Changing a nanobody against KhpA, side chain by side chain

The target was the RNA-binding protein KhpA, or possibly one domain of it: MDLLTFIVRELVTKPDEVSVKETNKGNTVIFELSVAPEDTGKIIGKNGKRAQAIRSIMKAKYAKSGKRVVVDILG

The starting nanobody, numbered sequentially rather than by an antibody scheme: QLQLVESGGGLVQAGGSLRLSCTASGSAISMGWFRQGPGKEREFVASIRSSSGKTYYVDSVKGRFTISRDNAKNTLYLQMNSLKSEDTAVYYCAALDFEGDELVLHWGKGTRVTVSS

This is the structural model for those sequences.
């Protein structure tokens, strides 16, 4: 359970269908986020603003380590 | 600006109990507890969803920790029972809120919990 899961569960109607797969490839950490199909819009938000905020929050967590952060929203 | 103040940390013997509090200066859509142990990254501990009151816990604390919230006081609690040395960490309150259309994550300054064996 991680920060991304904490954030996403609060935005969706089916929090138990939230799944995050974390993969480390060199200096990049990749989060593959899956939600119920009806919740995809809630994660993306108007004009993509929620997805952008989520990515910024995740990037801030890894800023001191210098890792590149990718959040891939599946769906 | 949302502000979070944690309290309740301290030194406790293994098997003991502590109750952490976090008072928020206003409402948030979600609040939770994270912790950072020596040499570790900050990790999720527990959260409570504002809309449903549903709780979530990391597996290592299930059955031992209980999160609760007093909405009238904007206060989040973490009751920690059967404490283990592995629970030694700085515990952080986190709050998720919207500022306009922007989603913002707020952190408290943390409260230290030390579990002696």
């Amino acid at each position: 359970m991680d920060l991304l899961t904490f954030i996403v569960r609060e935005l969706v109607t089916k929090p138990d269908e939230v799944s995050v797969k974390e993969t480390n490839k060199g200096n990049t950490v990749i989060f593959e986020l899956s939600v119920a199909p009806e919740d995809t819009g809630k994660i993306i938000g108007k004009n993509g603003k929620r997805a952008q905020a989520i990515r910024s929050i995740m990037k801030a967590k890894y800023a001191k380590s210098g890792k590149r952060v990718v959040v891939d929203i599946l769906g | 600006q949302l502000q979070l103040v944690e309290s309740g940390g301290g030194l406790v013997q293994a098997g003991g109990s502590l109750r952490l509090s976090c008072t928020a200066s206003g409402s948030a859509i979600s609040m939770g507890w994270f912790r950072q142990g020596p040499g570790k990254e900050r990790e999720f501990v527990a959260s409570i969803r504002s809309s449903s009151g549903k709780t979530y816990y990391v597996d290592s604390v299930k059955g031992r920790f209980t999160i609760s919230r007093d909405n009238a006081k904007n206060t989040l609690y973490l009751q920690m029972n059967s404490l283990k040395s592995e629970d030694t960490a700085v515990y952080y309150c986190a709050a998720l809120d919207f500022e306009g259309d922007e989603l913002v994550l707020h952190w408290g300054k943390g409260t230290r919990v030390t579990v002696s064996s």

All structures and outcomes here came from comparing computed predictions, and none was measured.

1. The first candidate changed binder Gly32 and Ser47 both to Tyr. Gly32 had grazed target Phe6, and Ser47 had rested against it. Here's what the pair did: it sharply lowered predicted affinity. No reliable binding arrangement emerged, perhaps because two new rings could not fit around Phe6. The starting sequence remained the working design.

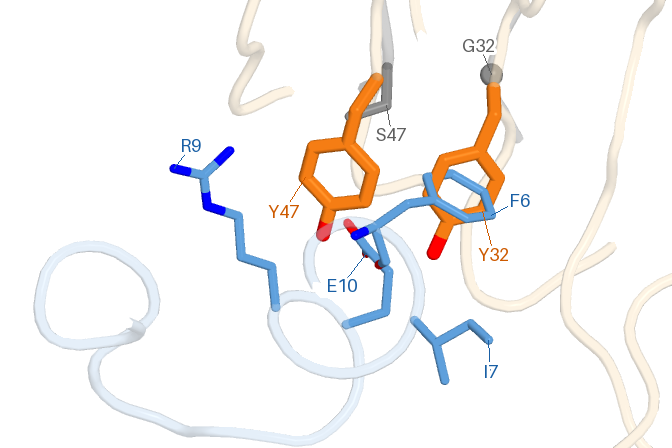
Ser47 to Tyr and Gly32 to Tyr overlaid on the earlier pose, with old side chains gray, new ones orange, and target Phe6, Ile7, Arg9 and Glu10 blue. In every panel, a dashed line is a polar contact in that particular model; the text goes by what most predictions agree on, which may be fewer bonds.

2. Next came binder Ser30 to Tyr and Tyr56 to Gln, at positions that had touched target Glu10 and Arg9, respectively. Introducing them gave a steep decline in modelled binding, and both were dropped. The nanobody could not be placed with confidence. Crowding near Glu10 or loss of the ring against Arg9 might have been responsible.

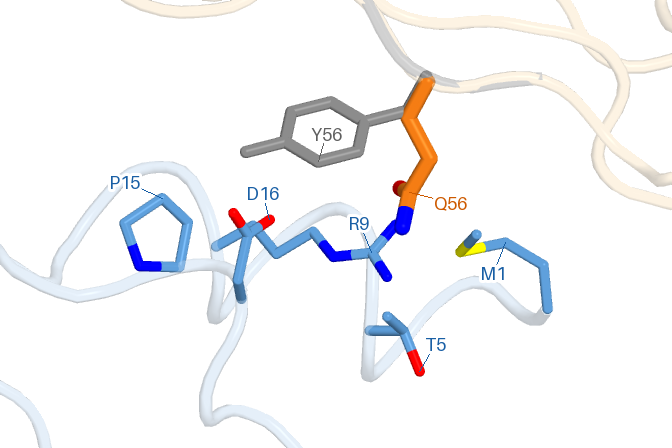
Tyr56 to Gln overlaid on the earlier pose, with target Met1, Thr5, Arg9, Pro15 and Asp16.

3. This candidate took binder Arg49 to Glu and Leu103 to Phe. Arg49 had contacted target Glu10 and Pro15 and hydrogen-bonded to the Val12 backbone, while Leu103 had met target Leu11. In prediction it looked about as good as the working design, which stayed. Phe103 spread across target Ile7, Leu11, Arg50, Ala53, Ile54 and Ile57, whereas Glu49 hardly reached the target. Added hydrophobic burial may have offset the lost arginine contacts.

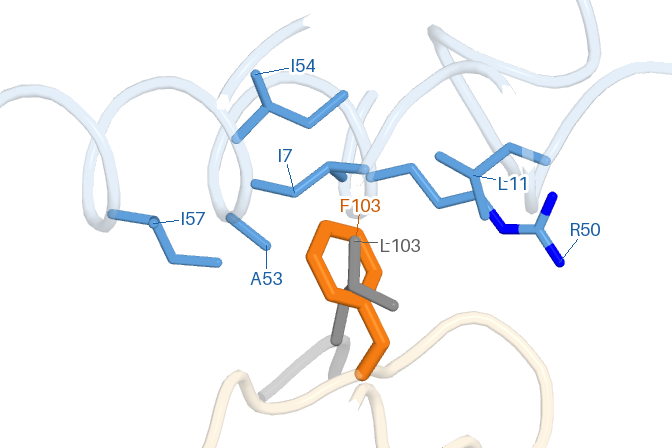
Leu103 to Phe, with target Ile7, Leu11, Arg50, Ala53, Ile54 and Ile57.

4. Binder Ser30, beside target Glu10, went to Arg, and binder Leu96, against target Ile7, went to Trp. Should both changes be made, the prediction said, recognition would deteriorate badly, so neither was kept. No dependable complex appeared. Arginine could in principle pair with Glu10, but either larger side chain may have lacked room.

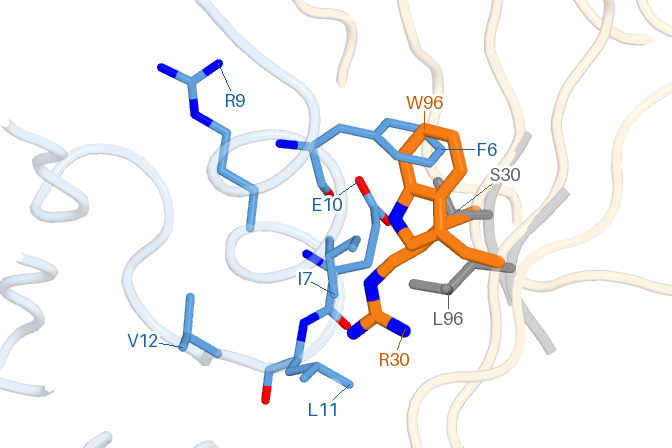
Leu96 to Trp and Ser30 to Arg overlaid on the earlier pose, with target Phe6, Ile7, Glu10 and their neighbours.

5. Binder Ser47 to Asp and Leu96 to Arg replaced residues lying against target Phe6 and Ile7, respectively. The computed verdict was strongly affinity-reducing, and the pair was discarded. The binding geometry was uncertain, plausibly because charged groups pay heavily for shedding water against a nonpolar patch.

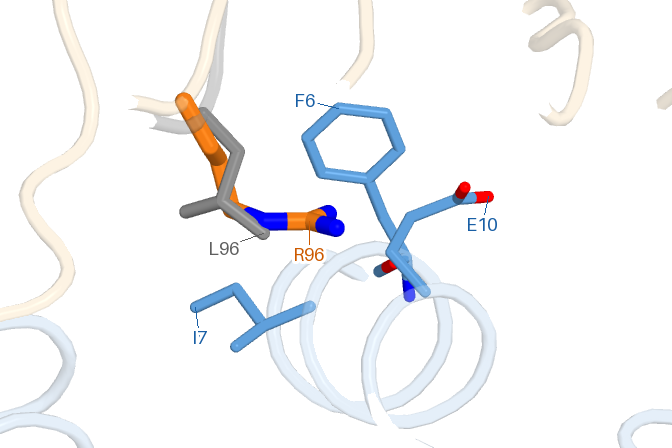
Leu96 to Arg overlaid on the earlier pose, with target Phe6, Ile7 and Glu10.

6. Binder Tyr56 to Val and Leu103 to Trp altered the partners of target Arg9 and Leu11. Together they cut predicted affinity severely and were set aside. No trustworthy pose resulted. Since Phe had fitted at 103, the larger indole may have exceeded the space, or valine may have been too short at 56.

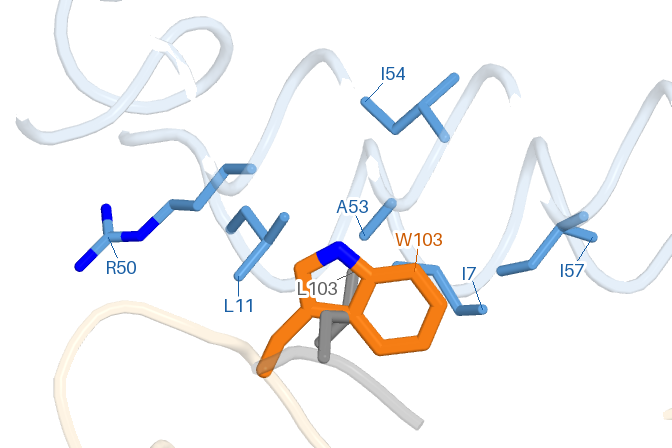
Leu103 to Trp, with target Ile7, Leu11, Arg50, Ala53, Ile54 and Ile57.

7. Binder Ser30 to Asn came with Arg49 to Trp. Both old residues had touched target Glu10, and Arg49 had also held target Pro15 and the Val12 backbone. What came of introducing them was a large decline in expected binding, so the working design stood. The nanobody found no convincing position. Two bulkier residues near Glu10 could have disturbed the fit.

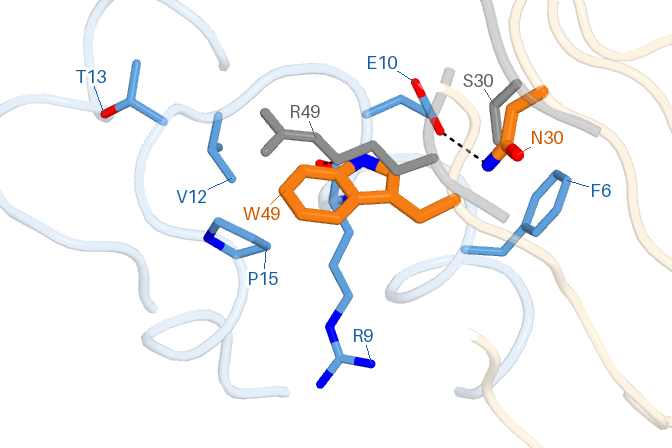
Arg49 to Trp and Ser30 to Asn, with target Phe6, Arg9, Glu10, Val12, Thr13 and Pro15.

8. Binder Ser47, on target Phe6, became Arg, and binder Tyr56, on target Arg9, became Leu. The modelled variant looked neither better nor worse than the working design and was not adopted. Arg47 lay along Phe6 and, like binder Arg49, formed a salt bridge with target Glu10, while Leu56 met target Met1. However, Arg49 let go of target Val12 and Pro15, and binder Lys54 lost its salt bridge to target Asp16. The gains and losses probably cancelled.

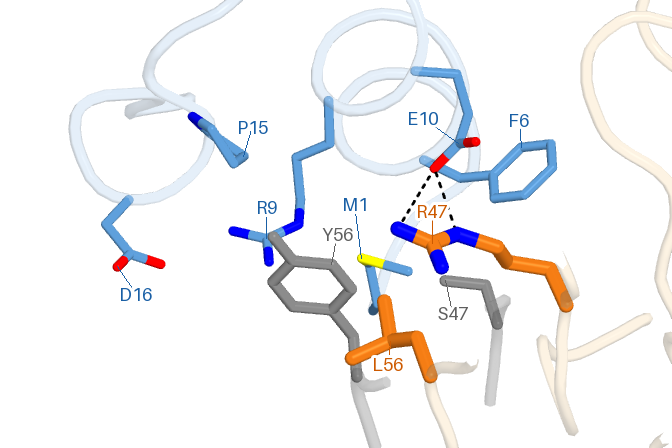
Tyr56 to Leu and Ser47 to Arg, with target Met1, Phe6, Arg9, Glu10, Pro15 and Asp16.

9. Binder Tyr56 to Arg was paired with Asp101 to Glu. The tyrosine had leaned on target Arg9, and the aspartate had brushed target Lys49. With both made, recognition was predicted to continue essentially unaltered, and neither was retained. Arg56 still lay against Arg9, where contact along its chain may have compensated for the like charges. Glu101 remained marginal.

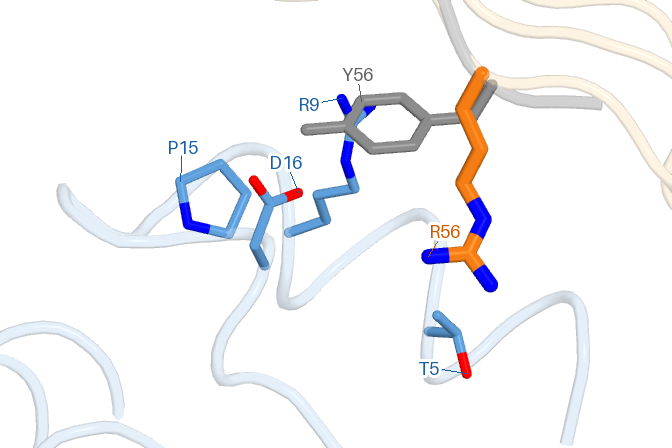
Tyr56 to Arg, with target Thr5, Arg9, Pro15 and Asp16.

10. Binder Ile29, which had skimmed target Glu10, went to Phe, and binder Glu102, which had no consistent partner, went to Thr. The prediction marked the pair as affinity-enhancing, and it became the working design. Phe29 settled against Glu10, binder Leu96 gained target Phe6, and Thr102 made no lasting contact. Closer packing was a plausible cause, though removing a negative charge could also have mattered.

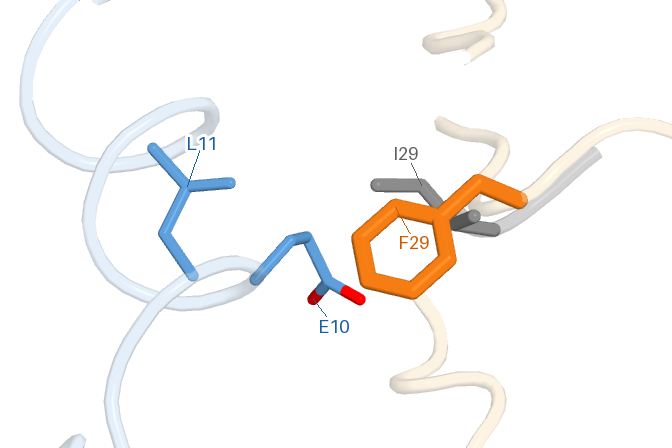
Ile29 to Phe, with target Glu10 and Leu11.

11. This candidate carried binder Leu96 to Trp and Leu105 to Asn. Leu96 had covered target Phe6, Ile7 and Glu10, and Leu105 had covered target Leu3 and Ile57. The effect was a far lower predicted affinity, and both were rejected. The complex was poorly defined. Tryptophan may have crowded the helix, while asparagine was an unlikely match for two aliphatic partners.

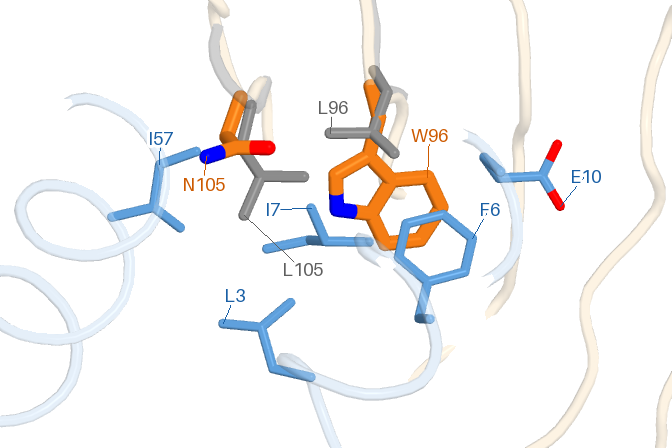
Leu96 to Trp and Leu105 to Asn overlaid on the earlier pose, with target Leu3, Phe6, Ile7, Glu10 and Ile57.

12. Binder Ser30, then hydrogen-bonded to target Glu10, became Ala, and binder Leu105, spanning target Leu3 and Ile57, became Pro. Introducing these brought a decline in computed binding, so they were not kept. Ala30 touched target Phe6 and Glu10, Pro105 reached only Ile57, and binder Leu96 lost Glu10. The missing Leu3 contact or proline's backbone constraint may have hurt, although the serine's hydrogen bond was gone too.

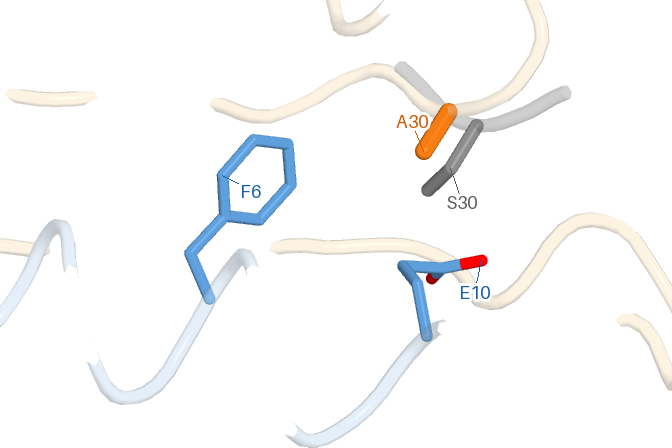
Ser30 to Ala, with target Phe6 and Glu10.

13. Binder Leu96 to Val shortened the residue on target Phe6, Ile7 and Glu10, while Leu105 to Phe enlarged the one on target Leu3 and Ile57. The variant looked like a weaker predicted binder than the working design, which stayed. Val96 retained only Phe6. Phe105 added Phe6 and other contacts appeared, but binder Arg49 lost a hydrogen bond to the target Arg9 backbone. The additions apparently could not make up for losses such as Ile7.

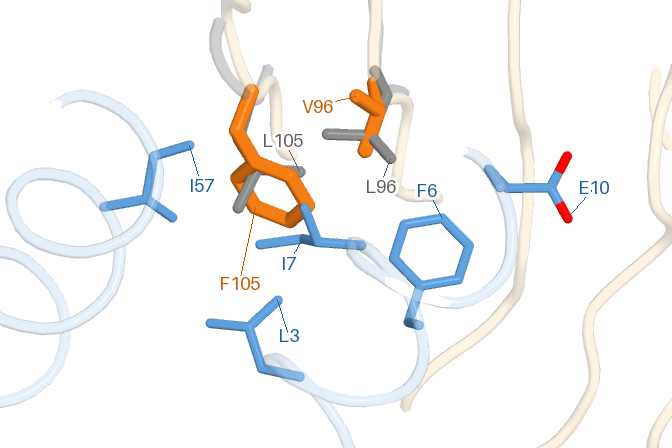
Leu105 to Phe and Leu96 to Val, with target Leu3, Phe6, Ile7, Glu10 and Ile57.

14. Binder Ser52 to Asp and Val104 to Leu changed two residues without persistent target contacts. Were both made, recognition was expected to improve, and this became the working design. Neither new residue engaged the target steadily, so the contacts did not explain the gain.

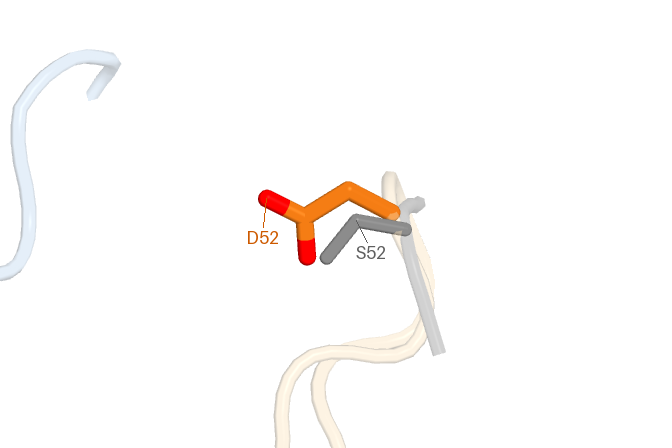
Ser52 to Asp, with no target residue near enough to draw.

15. Binder Gly32, at the edge of target Phe6, went to Ser, and binder Leu105, on target Leu3 and Ile57, went to Gln. The modelled effect was heavily affinity-reducing, and neither went forward. No credible arrangement was found. An amide may have suited the nonpolar patch poorly, or position 32 may have had no room for a side chain.

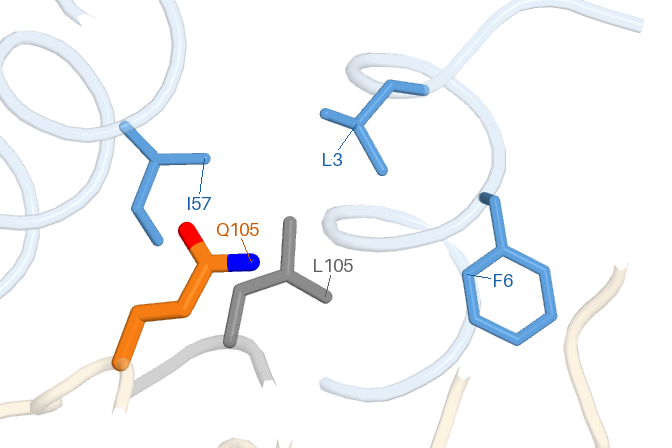
Leu105 to Gln, with target Leu3, Phe6 and Ile57.

16. Binder Lys54 to Arg accompanied Leu105 to Tyr. Lys54 had formed a salt bridge with target Asp16, and Leu105 had sat on target Leu3 and Ile57. Here's what they did to predicted affinity: they lowered it greatly, and both were dropped. Arg54 preserved the bridge and added target Pro15, but Tyr105 kept only Ile57. That made the loss of Leu3 the likelier cause, though it was not tested alone.

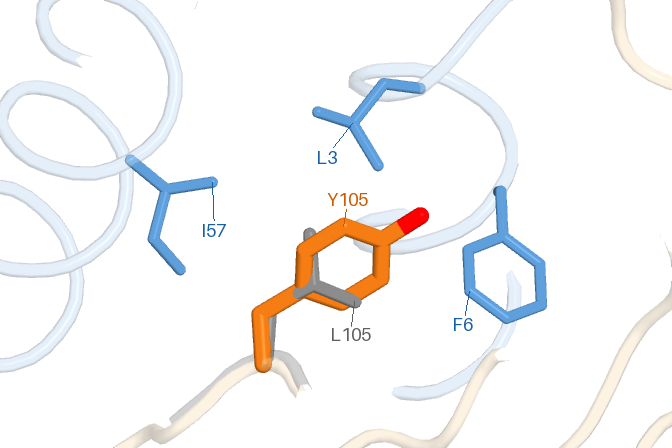
Leu105 to Tyr, with target Leu3, Phe6 and Ile57.

17. Binder Phe29 to His was combined with Ser30 to Ala. Both old residues had touched target Glu10, and Ser30 also target Phe6. Introducing them yielded an improvement in predicted binding and a new working design. Those contacts persisted, and Ala30 made a backbone hydrogen bond with Glu10. Binder Tyr56 gained a hydrogen bond to target Asp16, and binder Gly100 a backbone one with target Arg50, suggesting a subtly better seating. Ala30's presence here also cast suspicion on the proline in candidate 12.

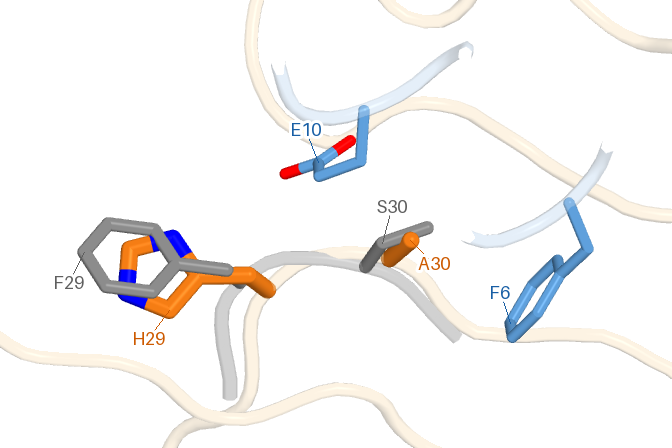
Ser30 to Ala and Phe29 to His, with target Phe6 and Glu10.

18. Binder Arg49 went to Phe and Gly100 to Glu. Arg49 had hydrogen-bonded to the backbones of target Arg9 and Val12 and lain against Arg9 and Pro15, while Gly100 had shared a backbone hydrogen bond with target Arg50. The modelled variant looked worse than the working design and was left behind. Glu100 kept its bond, and Phe49 contacted target Arg9, Glu10 and Pro15, but the arginine's hydrogen bonds vanished, as did binder Tyr56's to target Asp16. New contacts elsewhere seemingly did not repay those losses.

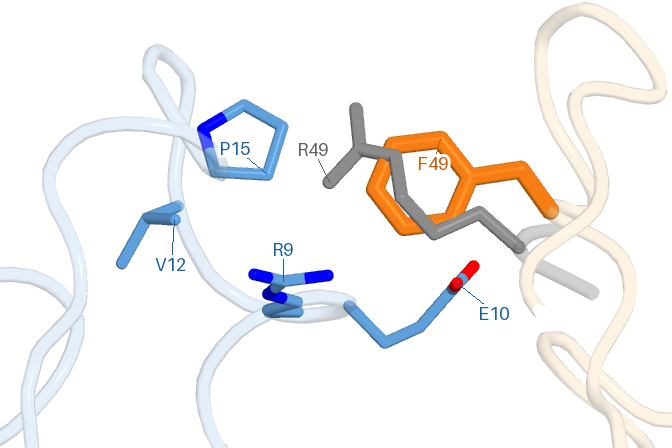
Arg49 to Phe, with target Arg9, Glu10, Val12 and Pro15.

19. Binder Met31, only just reaching target Phe6, became Ile, and binder Phe98, against target Glu10 and Leu11, became Tyr. The computed verdict was affinity-enhancing, and both were kept. Ile31 nestled against Phe6 and Glu10. Tyr98 retained the ring's contacts, hydrogen-bonded to Glu10, and engaged target Arg50 through packing and a backbone hydrogen bond. Binder His29 and Ala30 gave up contacts, but the new hydroxyl, the closer fit at 31, or both probably outweighed that.

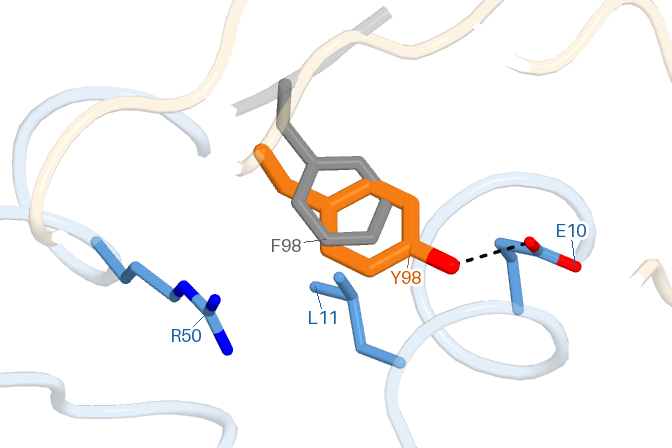
Phe98 to Tyr, with target Glu10, Leu11 and Arg50.

Candidate 19 was the best overall, with far better predicted binding than the start and a confidently modelled interface. It carried Ile29 to His, Ser30 to Ala, Met31 to Ile, Ser52 to Asp, Phe98 to Tyr, Glu102 to Thr and Val104 to Leu.

Its sequence: QLQLVESGGGLVQAGGSLRLSCTASGSAHAIGWFRQGPGKEREFVASIRSSDGKTYYVDSVKGRFTISRDNAKNTLYLQMNSLKSEDTAVYYCAALDYEGDTLLLHWGKGTRVTVSS

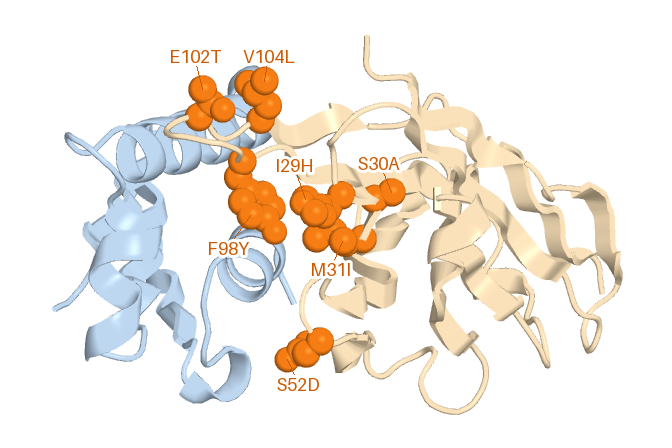
The whole final complex, with the target pale blue, the binder pale orange, and side chains that differ from the start as orange spheres.

The predictions favored a closely fitted nonpolar cover for the target's helices. Binder Ile31, Phe34, Phe44, Ala94 and Leu96 surrounded target Phe6, with Leu96 also reaching target Ile7. Binder Leu105 bridged target Leu3 and Ile57, and binder Leu103 covered target Leu11, Ala53, Ile54 and Ile57. Every candidate that replaced leucine at 96 or 105 fared worse, whereas Phe appeared tolerable at 103.

Around that core, they favored specific polar partners: binder Arg49 for the backbone of target Arg9 and Val12, binder Lys54 and Tyr56 for target Asp16, and binder Tyr98 for target Glu10 and Arg50. Binder Asp101 also paired with target Lys49 in the final complex. On the binder, the predictions argued against anything larger than Ser or Ala at 30, replacing Gly32, Tyr or Asp at 47, aromatic rings at 49, and Trp at 96 or 103. Because every change came in a pair, these single-position preferences remained inferences.